# Nanobody mutations at the interface with a Cellulomonas anti-sigma factor antagonist

## The starting design

The starting design was a 124-residue nanobody (VHH) modelled against an anti-sigma factor antagonist from Cellulomonas. Every structure and binding outcome below was computed, and none was measured.

Target: MTAQRTTSFTQAVHDRAVVVHAHGELDVSGAPAFRQALQDAVAAGRPQVVVDLAEVTFLDSAGLSVVFGAQRMLPVSQSMVLANVPERMRRMLRLAAVESVVEVHGPGDPQPWLDGS

Starting nanobody: QVQLVESGGGLVQAGDSLRVSCAGSGFNIGDAVMGWFRQAPGKEREFVASILLRLPPKYADSVRGRFTISRDNAESMMYLQMNSLKPEDTAVYYCAATYSFGDLGVDPEEYSYWGQGTQVTVSS

Computed backbone of the complex, before any changes:
Amino acid sequence: MTAQRTTSFTQAVHDRAVVVHAHGELDVSGAPAFRQALQDAVAAGRPQVVVDLAEVTFLDSAGLSVVFGAQRMLPVSQSMVLANVPERMRRMLRLAAVESVVEVHGPGDPQPWLDGS
Amino acid sequence: QVQLVESGGGLVQAGDSLRVSCAGSGFNIGDAVMGWFRQAPGKEREFVASILLRLPPKYADSVRGRFTISRDNAESMMYLQMNSLKPEDTAVYYCAATYSFGDLGVDPEEYSYWGQGTQVTVSS
């Protein structure tokens, strides 16, 4: 049994959104890869950049700094959404006031960015 | 290697102002929770102030309105401006850093990196 990657990202491009599926830990060690994944998603040129957090197991201030940095750098034509945010993590995001600048959705919330795909 | 170095402590009179500084190296202070703590002789280390990301700073009730935390991410410096100093503010002041934000930087047990401290003495 080999060790699992602690952090990984895949991308799915839809008509009106790019979805970044994040896995593992979004912390100081994962921050460079996370930053690159968000840069790639922005470059795909869709109205929404969606960060899917369903499989994220850990998030700290370094990971949040990546989210804030990417949001600040978005072209005016784009917006950012955090999707499938587990309840424990949503509580953390409220403490860090993420919802004041980035749209946040829990599991089971509607996913309008997939309409028309 | 993460390093934190405080400076700017000294002896002042009650009512005076003093600014202490914390130089951080080996990490980006803007990505971390940064805090000031203090410890008087014979007392436990207590929370003074913290700063995290874009949140408003947090302050201990005993210093709110008198102390201001700030940081300059480009220079990798954190500051504590202390106004209207009182004898009970006498302590060693420590800067500290962590990536854990669940308590918004209030709990010293959550901090991974500490400076060696700078003495602030307020005489009456």
């Amino acid at each position: 049994m080999t060790a699992q990657r602690t952090t990984s990202f895949t991308q799915a491009v839809h008509d009106r959104a790019v979805v970044v599926h994040a896995h593992g830990e979004l912390d100081v060690s994962g921050a460079p890869a996370f930053r690159q994944a968000l840069q790639d998603a922005v470059a795909a040129g869709r109205p929404q950049v969606v960060v899917d957090l369903a499989e994220v197991t850990f998030l700290d201030s370094a990971g949040l700094s990546v989210v804030f940095g990417a949001q600040r750098m978005l072209p005016v034509s784009q917006s950012m959404v955090l999707a499938n945010v587990p309840e424990r993590m949503r509580r953390m995001l409220r403490l860090a006031a993420v919802e004041s600048v980035v749209e946040v959705h829990g599991p089971g919330d509607p996913q309008p960015w997939l309409d028309g795909s | 290697q993460v390093q934190l170095v405080e400076s700017g402590g000294g002896l002042v009179q009650a009512g005076d102002s003093l600014r202490v500084s914390c130089a951080g190296s080996g990490f980006n202070i803007g990505d971390a929770v940064m805090g000031w703590f203090r410890q008087a002789p014979g007392k436990e280390r207590e929370f003074v102030a913290s700063i995290l990301l874009r949140l408003p700073p947090k302050y201990a009730d005993s210093v709110r309105g008198r102390f201001t935390i700030s940081r300059d991410n480009a220079e990798s410096m954190m500051y504590l401006q202390m106004n209207s100093l009182k004898p009970e503010d006498t302590a060693v002041y420590y800067c500290a850093a962590t990536y854990s934000f669940g308590d918004l930087g209030v709990d010293p047990e959550e901090y991974s990196y500490w400076g060696q401290g700078t003495q602030v003495t307020v005489s009456s």

Residues are numbered sequentially along each chain, not by an antibody scheme. The nanobody sat on a largely helical, largely hydrophobic surface. In CDR1, Asp31 hydrogen-bonded to target Ser61 and Ser65. In CDR2, Leu53 lay against target Leu64, Ser65 and Phe68, Arg54 against Phe68, and Leu55 against Ala96 and Ala97.

In CDR3, Tyr99 covered target Val28, Asp60 and Ala62 and made backbone hydrogen bonds with Ser61. Phe101 rested on target Asp60, Ser61, Leu64, Met92 and Ala96, and Leu104 on Leu95. Each variant carried one nanobody mutation and was compared with the baseline, the best design up to that point.

## Contacts across the three CDRs

With D31A in CDR1, the complex was predicted to be far less stable. Asp31 had bonded to target Ser61 through the backbone and to Ser65 through its side chain. The variant could not be placed reliably, suggesting that a methyl group cannot replace the carboxylate beside these serines.

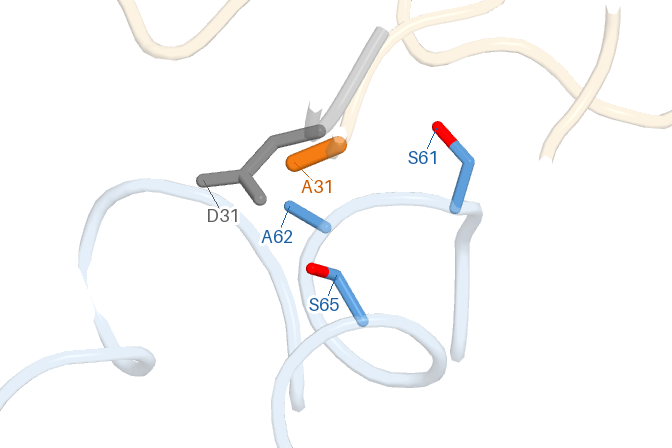
D31A with target Ser61, Ala62 and Ser65; in all close-ups the old side chain is gray, the new one orange and the target's residues blue. These views use one predicted model apiece and draw its polar contacts as dashes; the discussion ignores those that don't recur across predictions.

For L104P in CDR3, the computed verdict was a large loss. Leu104 had leaned on target Leu95, whereas proline kept no persistent contact. The shorter side chain probably gave up hydrophobic burial, and its ring may also have distorted the loop.

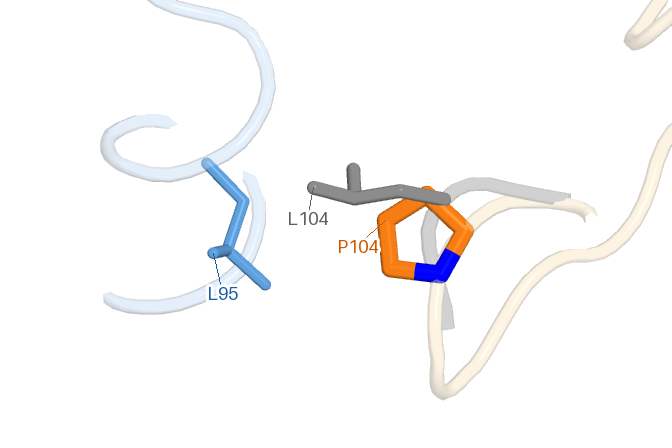
L104P with target Leu95.

Against the baseline, R54P in CDR2 was predicted to bind better. Arg54 had touched target Phe68 while lying near the similarly charged Arg72. Proline kept Phe68 and added Val101, plausibly relieving repulsion and stiffening the loop.

Elsewhere, nanobody Gly30 gained a backbone hydrogen bond to target Ser65, and Asp31 exchanged its Ser65 contacts for packing and a backbone bond with Ala62. Nanobody Leu53 left target Leu64. R54P was carried forward.

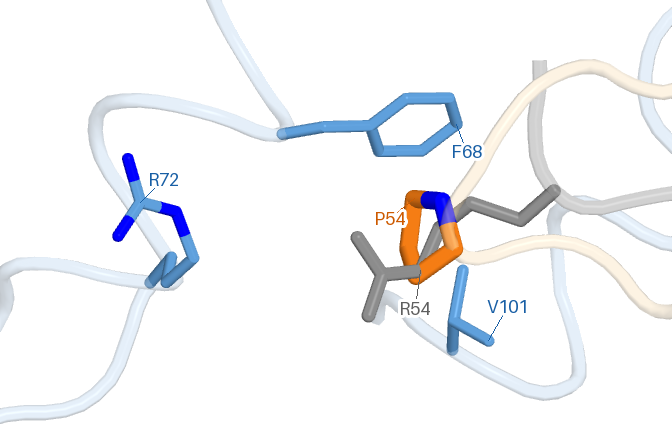
R54P with target Phe68, Arg72 and Val101.

For modelled binding, F101W in CDR3 was strongly detrimental. Phe101 had nestled among target Leu59, Asp60, Ser61, Leu64, Met92 and Leu93. No dependable binding mode emerged with tryptophan, whose indole was probably too large for this space.

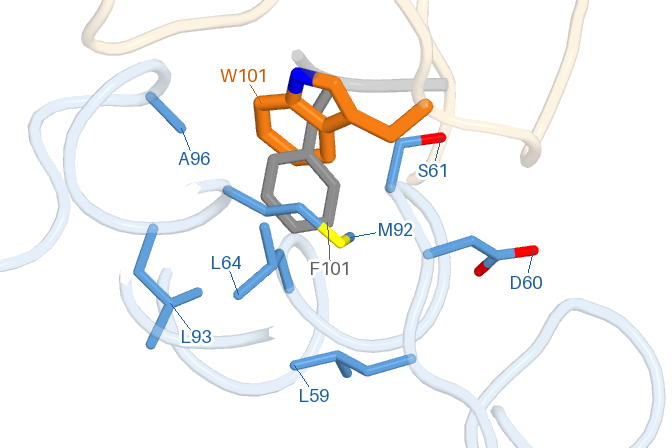
F101W with target residues including Leu59, Leu64, Met92 and Leu93.

Introduced into the baseline, G102L was expected to leave binding about unchanged. The main-chain hydrogen bond from Gly102 to target Ala96 disappeared, and leucine found no lasting partner. Nanobody Leu55 also lost target Ala96, and Phe101 lost Ser61, so these contacts appeared dispensable. The mutation was not retained.

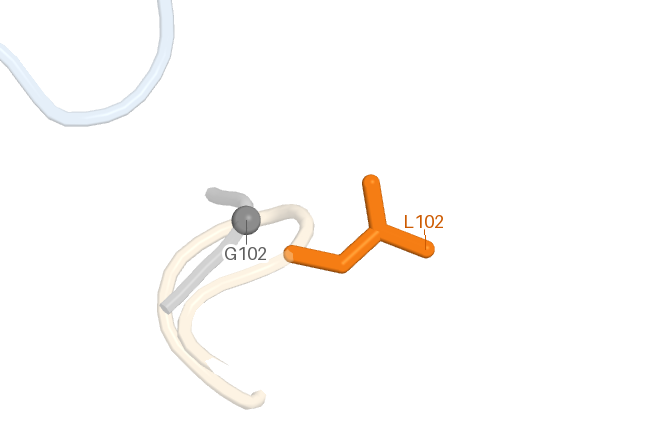
G102L, with no target residue near enough to be drawn.

## CDR2 and CDR1 along the Ser61–Phe68 helix

After L52P in CDR2, the predicted hold on the target was much looser. Leu52 had touched target Ser61, and the proline variant had no well-defined placement. Proline lacks a backbone NH and restricts the main chain, which may have disrupted the base of the loop.

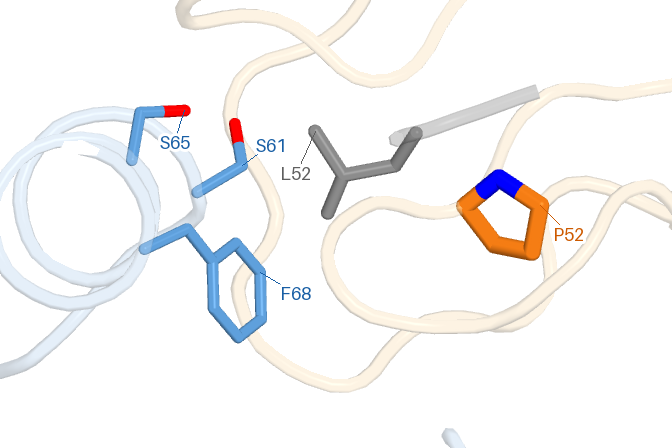
L52P, laid onto the earlier design's pose, with target Ser61, Ser65 and Phe68.

With L52F, the modelled complex became more stable. Where leucine had reached only target Ser61, phenylalanine also covered Leu64, Ser65 and Phe68, suggesting that a flat, nonpolar ring complemented this helix face. Nanobody Asp31 regained its hydrogen bond to target Ser65, while Leu55 and Gly102 lost their contacts with Ala96. The baseline now carried L52F/R54P.

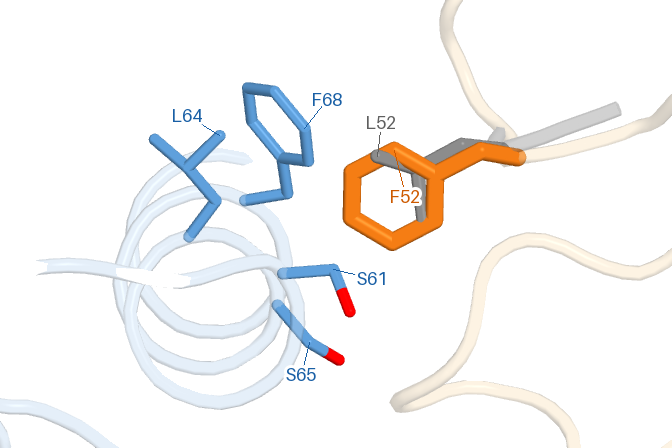
L52F with target Ser61, Leu64, Ser65 and Phe68.

For D31S, the prediction was a large loss. Aspartate had bonded to target Ser61, Ala62 and Ser65 and packed against Ala62. Serine kept backbone bonds to the two serines but lost Ala62 and the side-chain bond to Ser65; nanobody Leu55 regained target Ala96. Taken with D31A, this suggested a need for aspartate's reach or charge, beyond polarity alone.

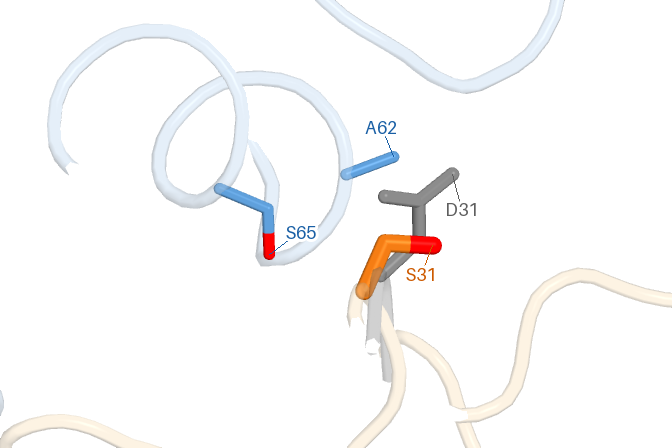
D31S with target Ala62 and Ser65.

Relative to the baseline, F52Y was computed to bind far worse. Tyrosine kept the packing with target Ser61, Leu64 and Phe68, and added hydrogen bonds to the Ser61 and Ser65 backbone and the Ser65 side chain. However, nanobody Asp31 lost its bond to Ser65, and Leu55 left Phe68. The hydroxyl may have competed with Asp31 and displaced neighboring packing.

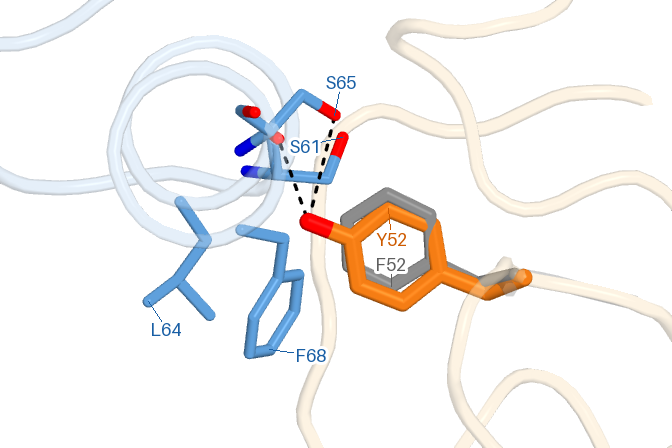
F52Y with target Ser61, Leu64, Ser65 and Phe68.

For predicted binding, F52V was highly unfavorable. The ring's coverage of the target helix gave way to an uncertain arrangement of the complex. Valine is hydrophobic but short and β-branched, and presumably could not span the same surface.

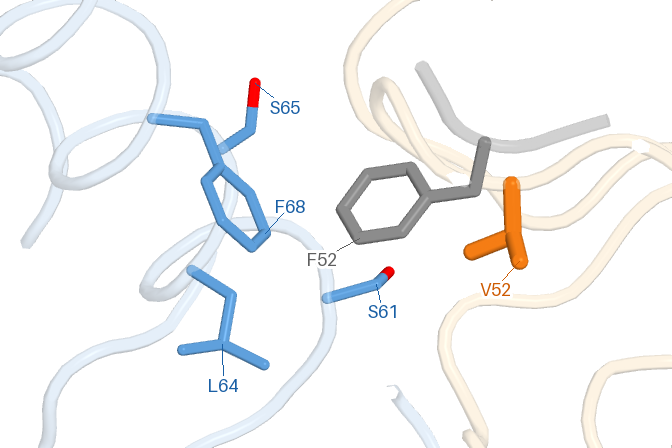
F52V with target Ser61, Leu64, Ser65 and Phe68.

Built into the baseline, P54F was expected to loosen binding greatly. Proline had touched target Phe68 and Val101, but phenylalanine kept only Phe68. Nanobody Phe52 and Leu55 both lost that aromatic partner, which Leu53 picked up, and Leu55 moved from target Val98 to Ala96. CDR2 had apparently rearranged without proline's constraint.

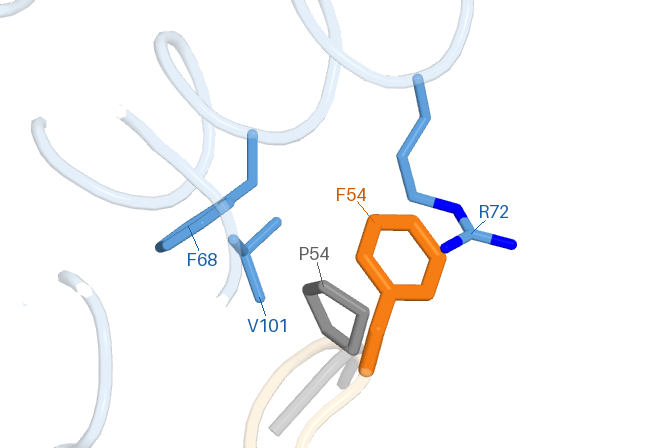
P54F with target Phe68, Arg72 and Val101.

F52H gave a much looser modelled hold. Histidine retained target Ser61 and Leu64 but not Ser65 or Phe68. Nanobody Asp31 lost its bond to Ser65, and Leu55 lost target Val101. The smaller, more polar ring seemed poorly matched to this surface.

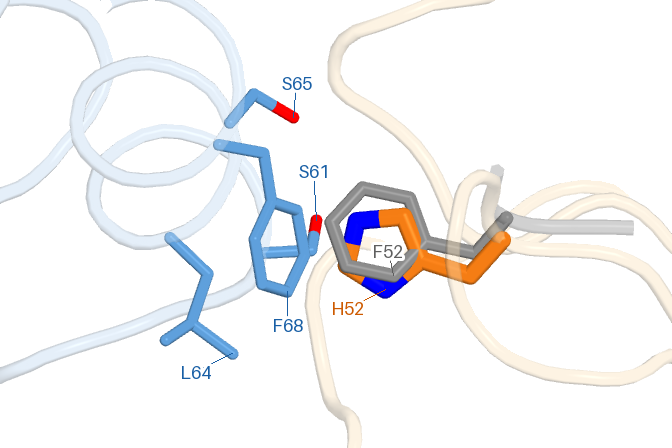
F52H with target Ser61, Leu64, Ser65 and Phe68.

With V33L in CDR1, the complex was predicted to be less stable. Both valine and leucine only grazed target Ser61, so the contacts did not explain the decline.

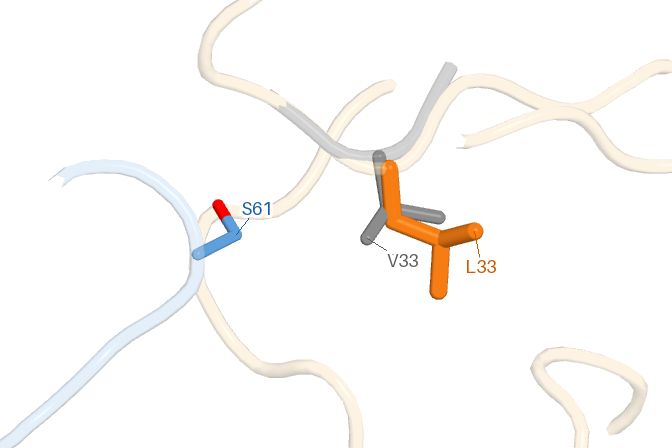
V33L with target Ser61.

The computed verdict on P54V was a large loss. Valine kept target Val101 but not Phe68, which nanobody Phe52 and Leu55 also lost. Nanobody Leu53 moved onto target Leu64, Ser65 and Phe68, and Gly30 lost its bond to Ser65. Since valine is nonpolar and close to proline in size, this pointed again to proline's control of loop shape.

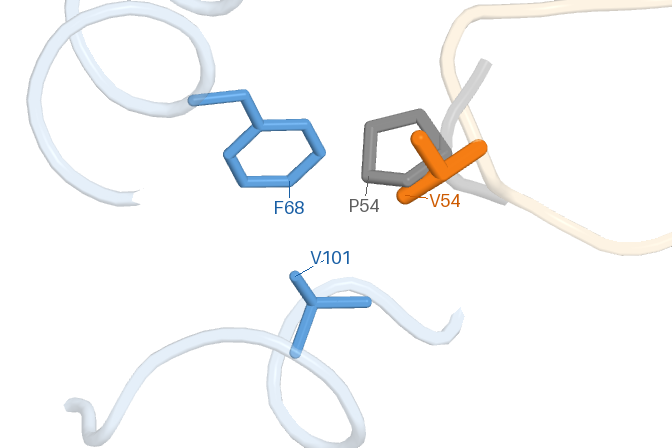
P54V with target Phe68 and Val101.

## From the Arg72 edge to the Met92 patch

Compared with the baseline, L53F in CDR2 was predicted to bind about equally well. Leucine had only brushed target Phe68, and phenylalanine lay against Arg72 instead. Aromatic rings can pair favorably with arginine, but this contact was perhaps too exposed to help. Leu53 was kept.

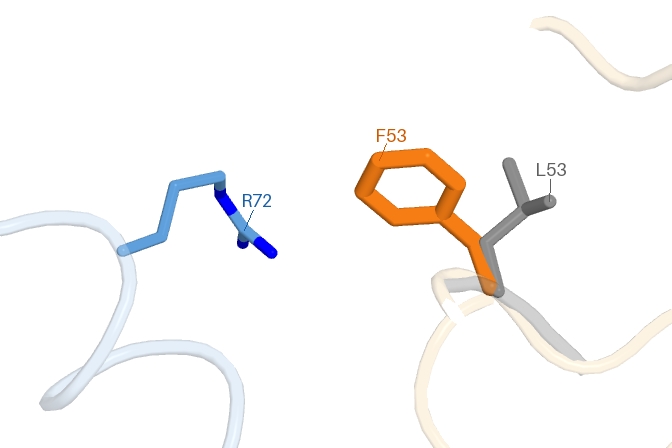
L53F with target Arg72.

For modelled binding, F52W was strongly detrimental. Tryptophan retained target Ser61, Leu64 and Phe68 and exchanged Ser65 for Val98. Nanobody Asp31 lost its bond to Ser65, Leu55 lost Phe68, and Phe101 lost target Leu59. The larger ring probably crowded the surrounding contacts.

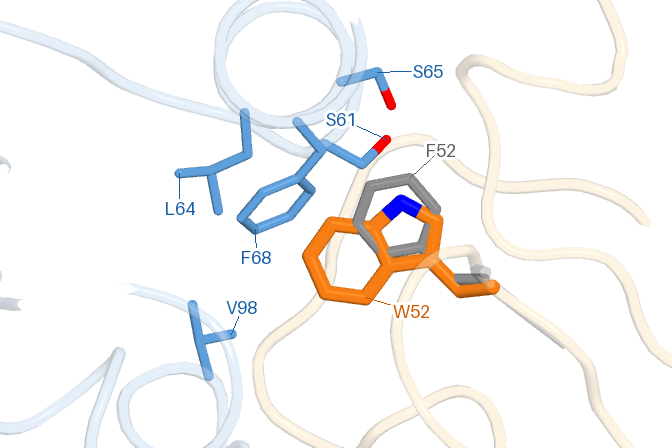
F52W with target Ser61, Leu64, Ser65, Phe68 and Val98.

Placed in the baseline, F101L was expected to roughly preserve binding. Leucine kept target Asp60, Ser61, Leu64 and Met92 while giving up Leu59, Leu93 and Ala96. Alongside F101W, this suggested that the patch accepted a moderately sized hydrophobic group without requiring aromaticity. Phe101 was kept.

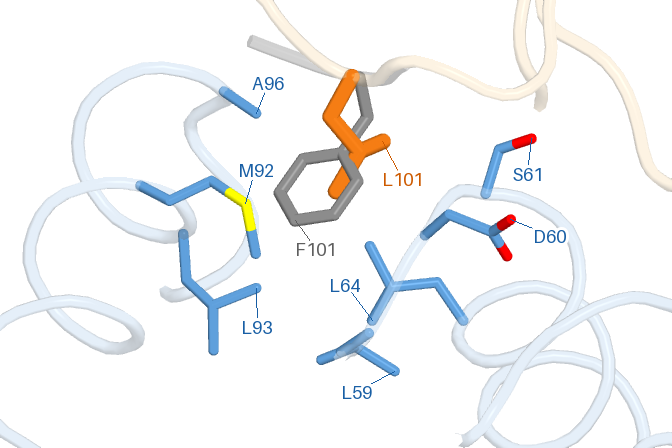
F101L with target residues including Asp60, Ser61, Leu64 and Met92.

## The resulting complex

The best design overall was L52F/R54P. It was predicted to bind far better than the starting nanobody, with a confidently modelled interface.

Final nanobody: QVQLVESGGGLVQAGDSLRVSCAGSGFNIGDAVMGWFRQAPGKEREFVASIFLPLPPKYADSVRGRFTISRDNAESMMYLQMNSLKPEDTAVYYCAATYSFGDLGVDPEEYSYWGQGTQVTVSS

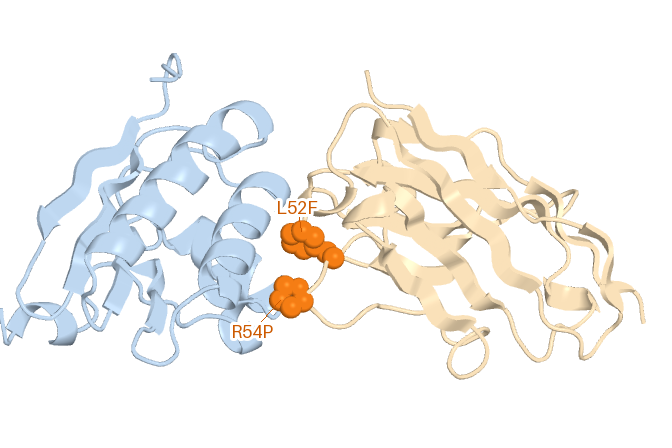
The whole final complex, with the target pale blue, the nanobody pale orange and the side chains that differ from the start as orange spheres.

## What the target wants from a binder

The predictions favored phenylalanine at nanobody position 52, spread over target Ser61, Leu64, Ser65 and Phe68. At position 54 they favored proline, which met target Phe68 and Val101 and probably positioned Leu55 against Phe68, Val98 and Val101. Aspartate was preferred at position 31, bonding with target Ser61, Ala62 and Ser65, and valine at position 33.

In CDR3, the models favored phenylalanine or leucine at position 101, against target Leu64 and Met92, and leucine at position 104, finally beside target Ala96. Nanobody Tyr99 stayed on target Val28, Asp60 and Ala62 but was never varied. Positions 53 and 102 tolerated the substitutions tried, without benefit.

The predictions argued against smaller, larger or more polar replacements for Phe52, shortening Asp31, tryptophan at 101, proline at 52 or 104, and a positive charge near target Arg72. Overall, they favored closely fitted nonpolar side chains that left the hydrogen bonds around the target's serines intact.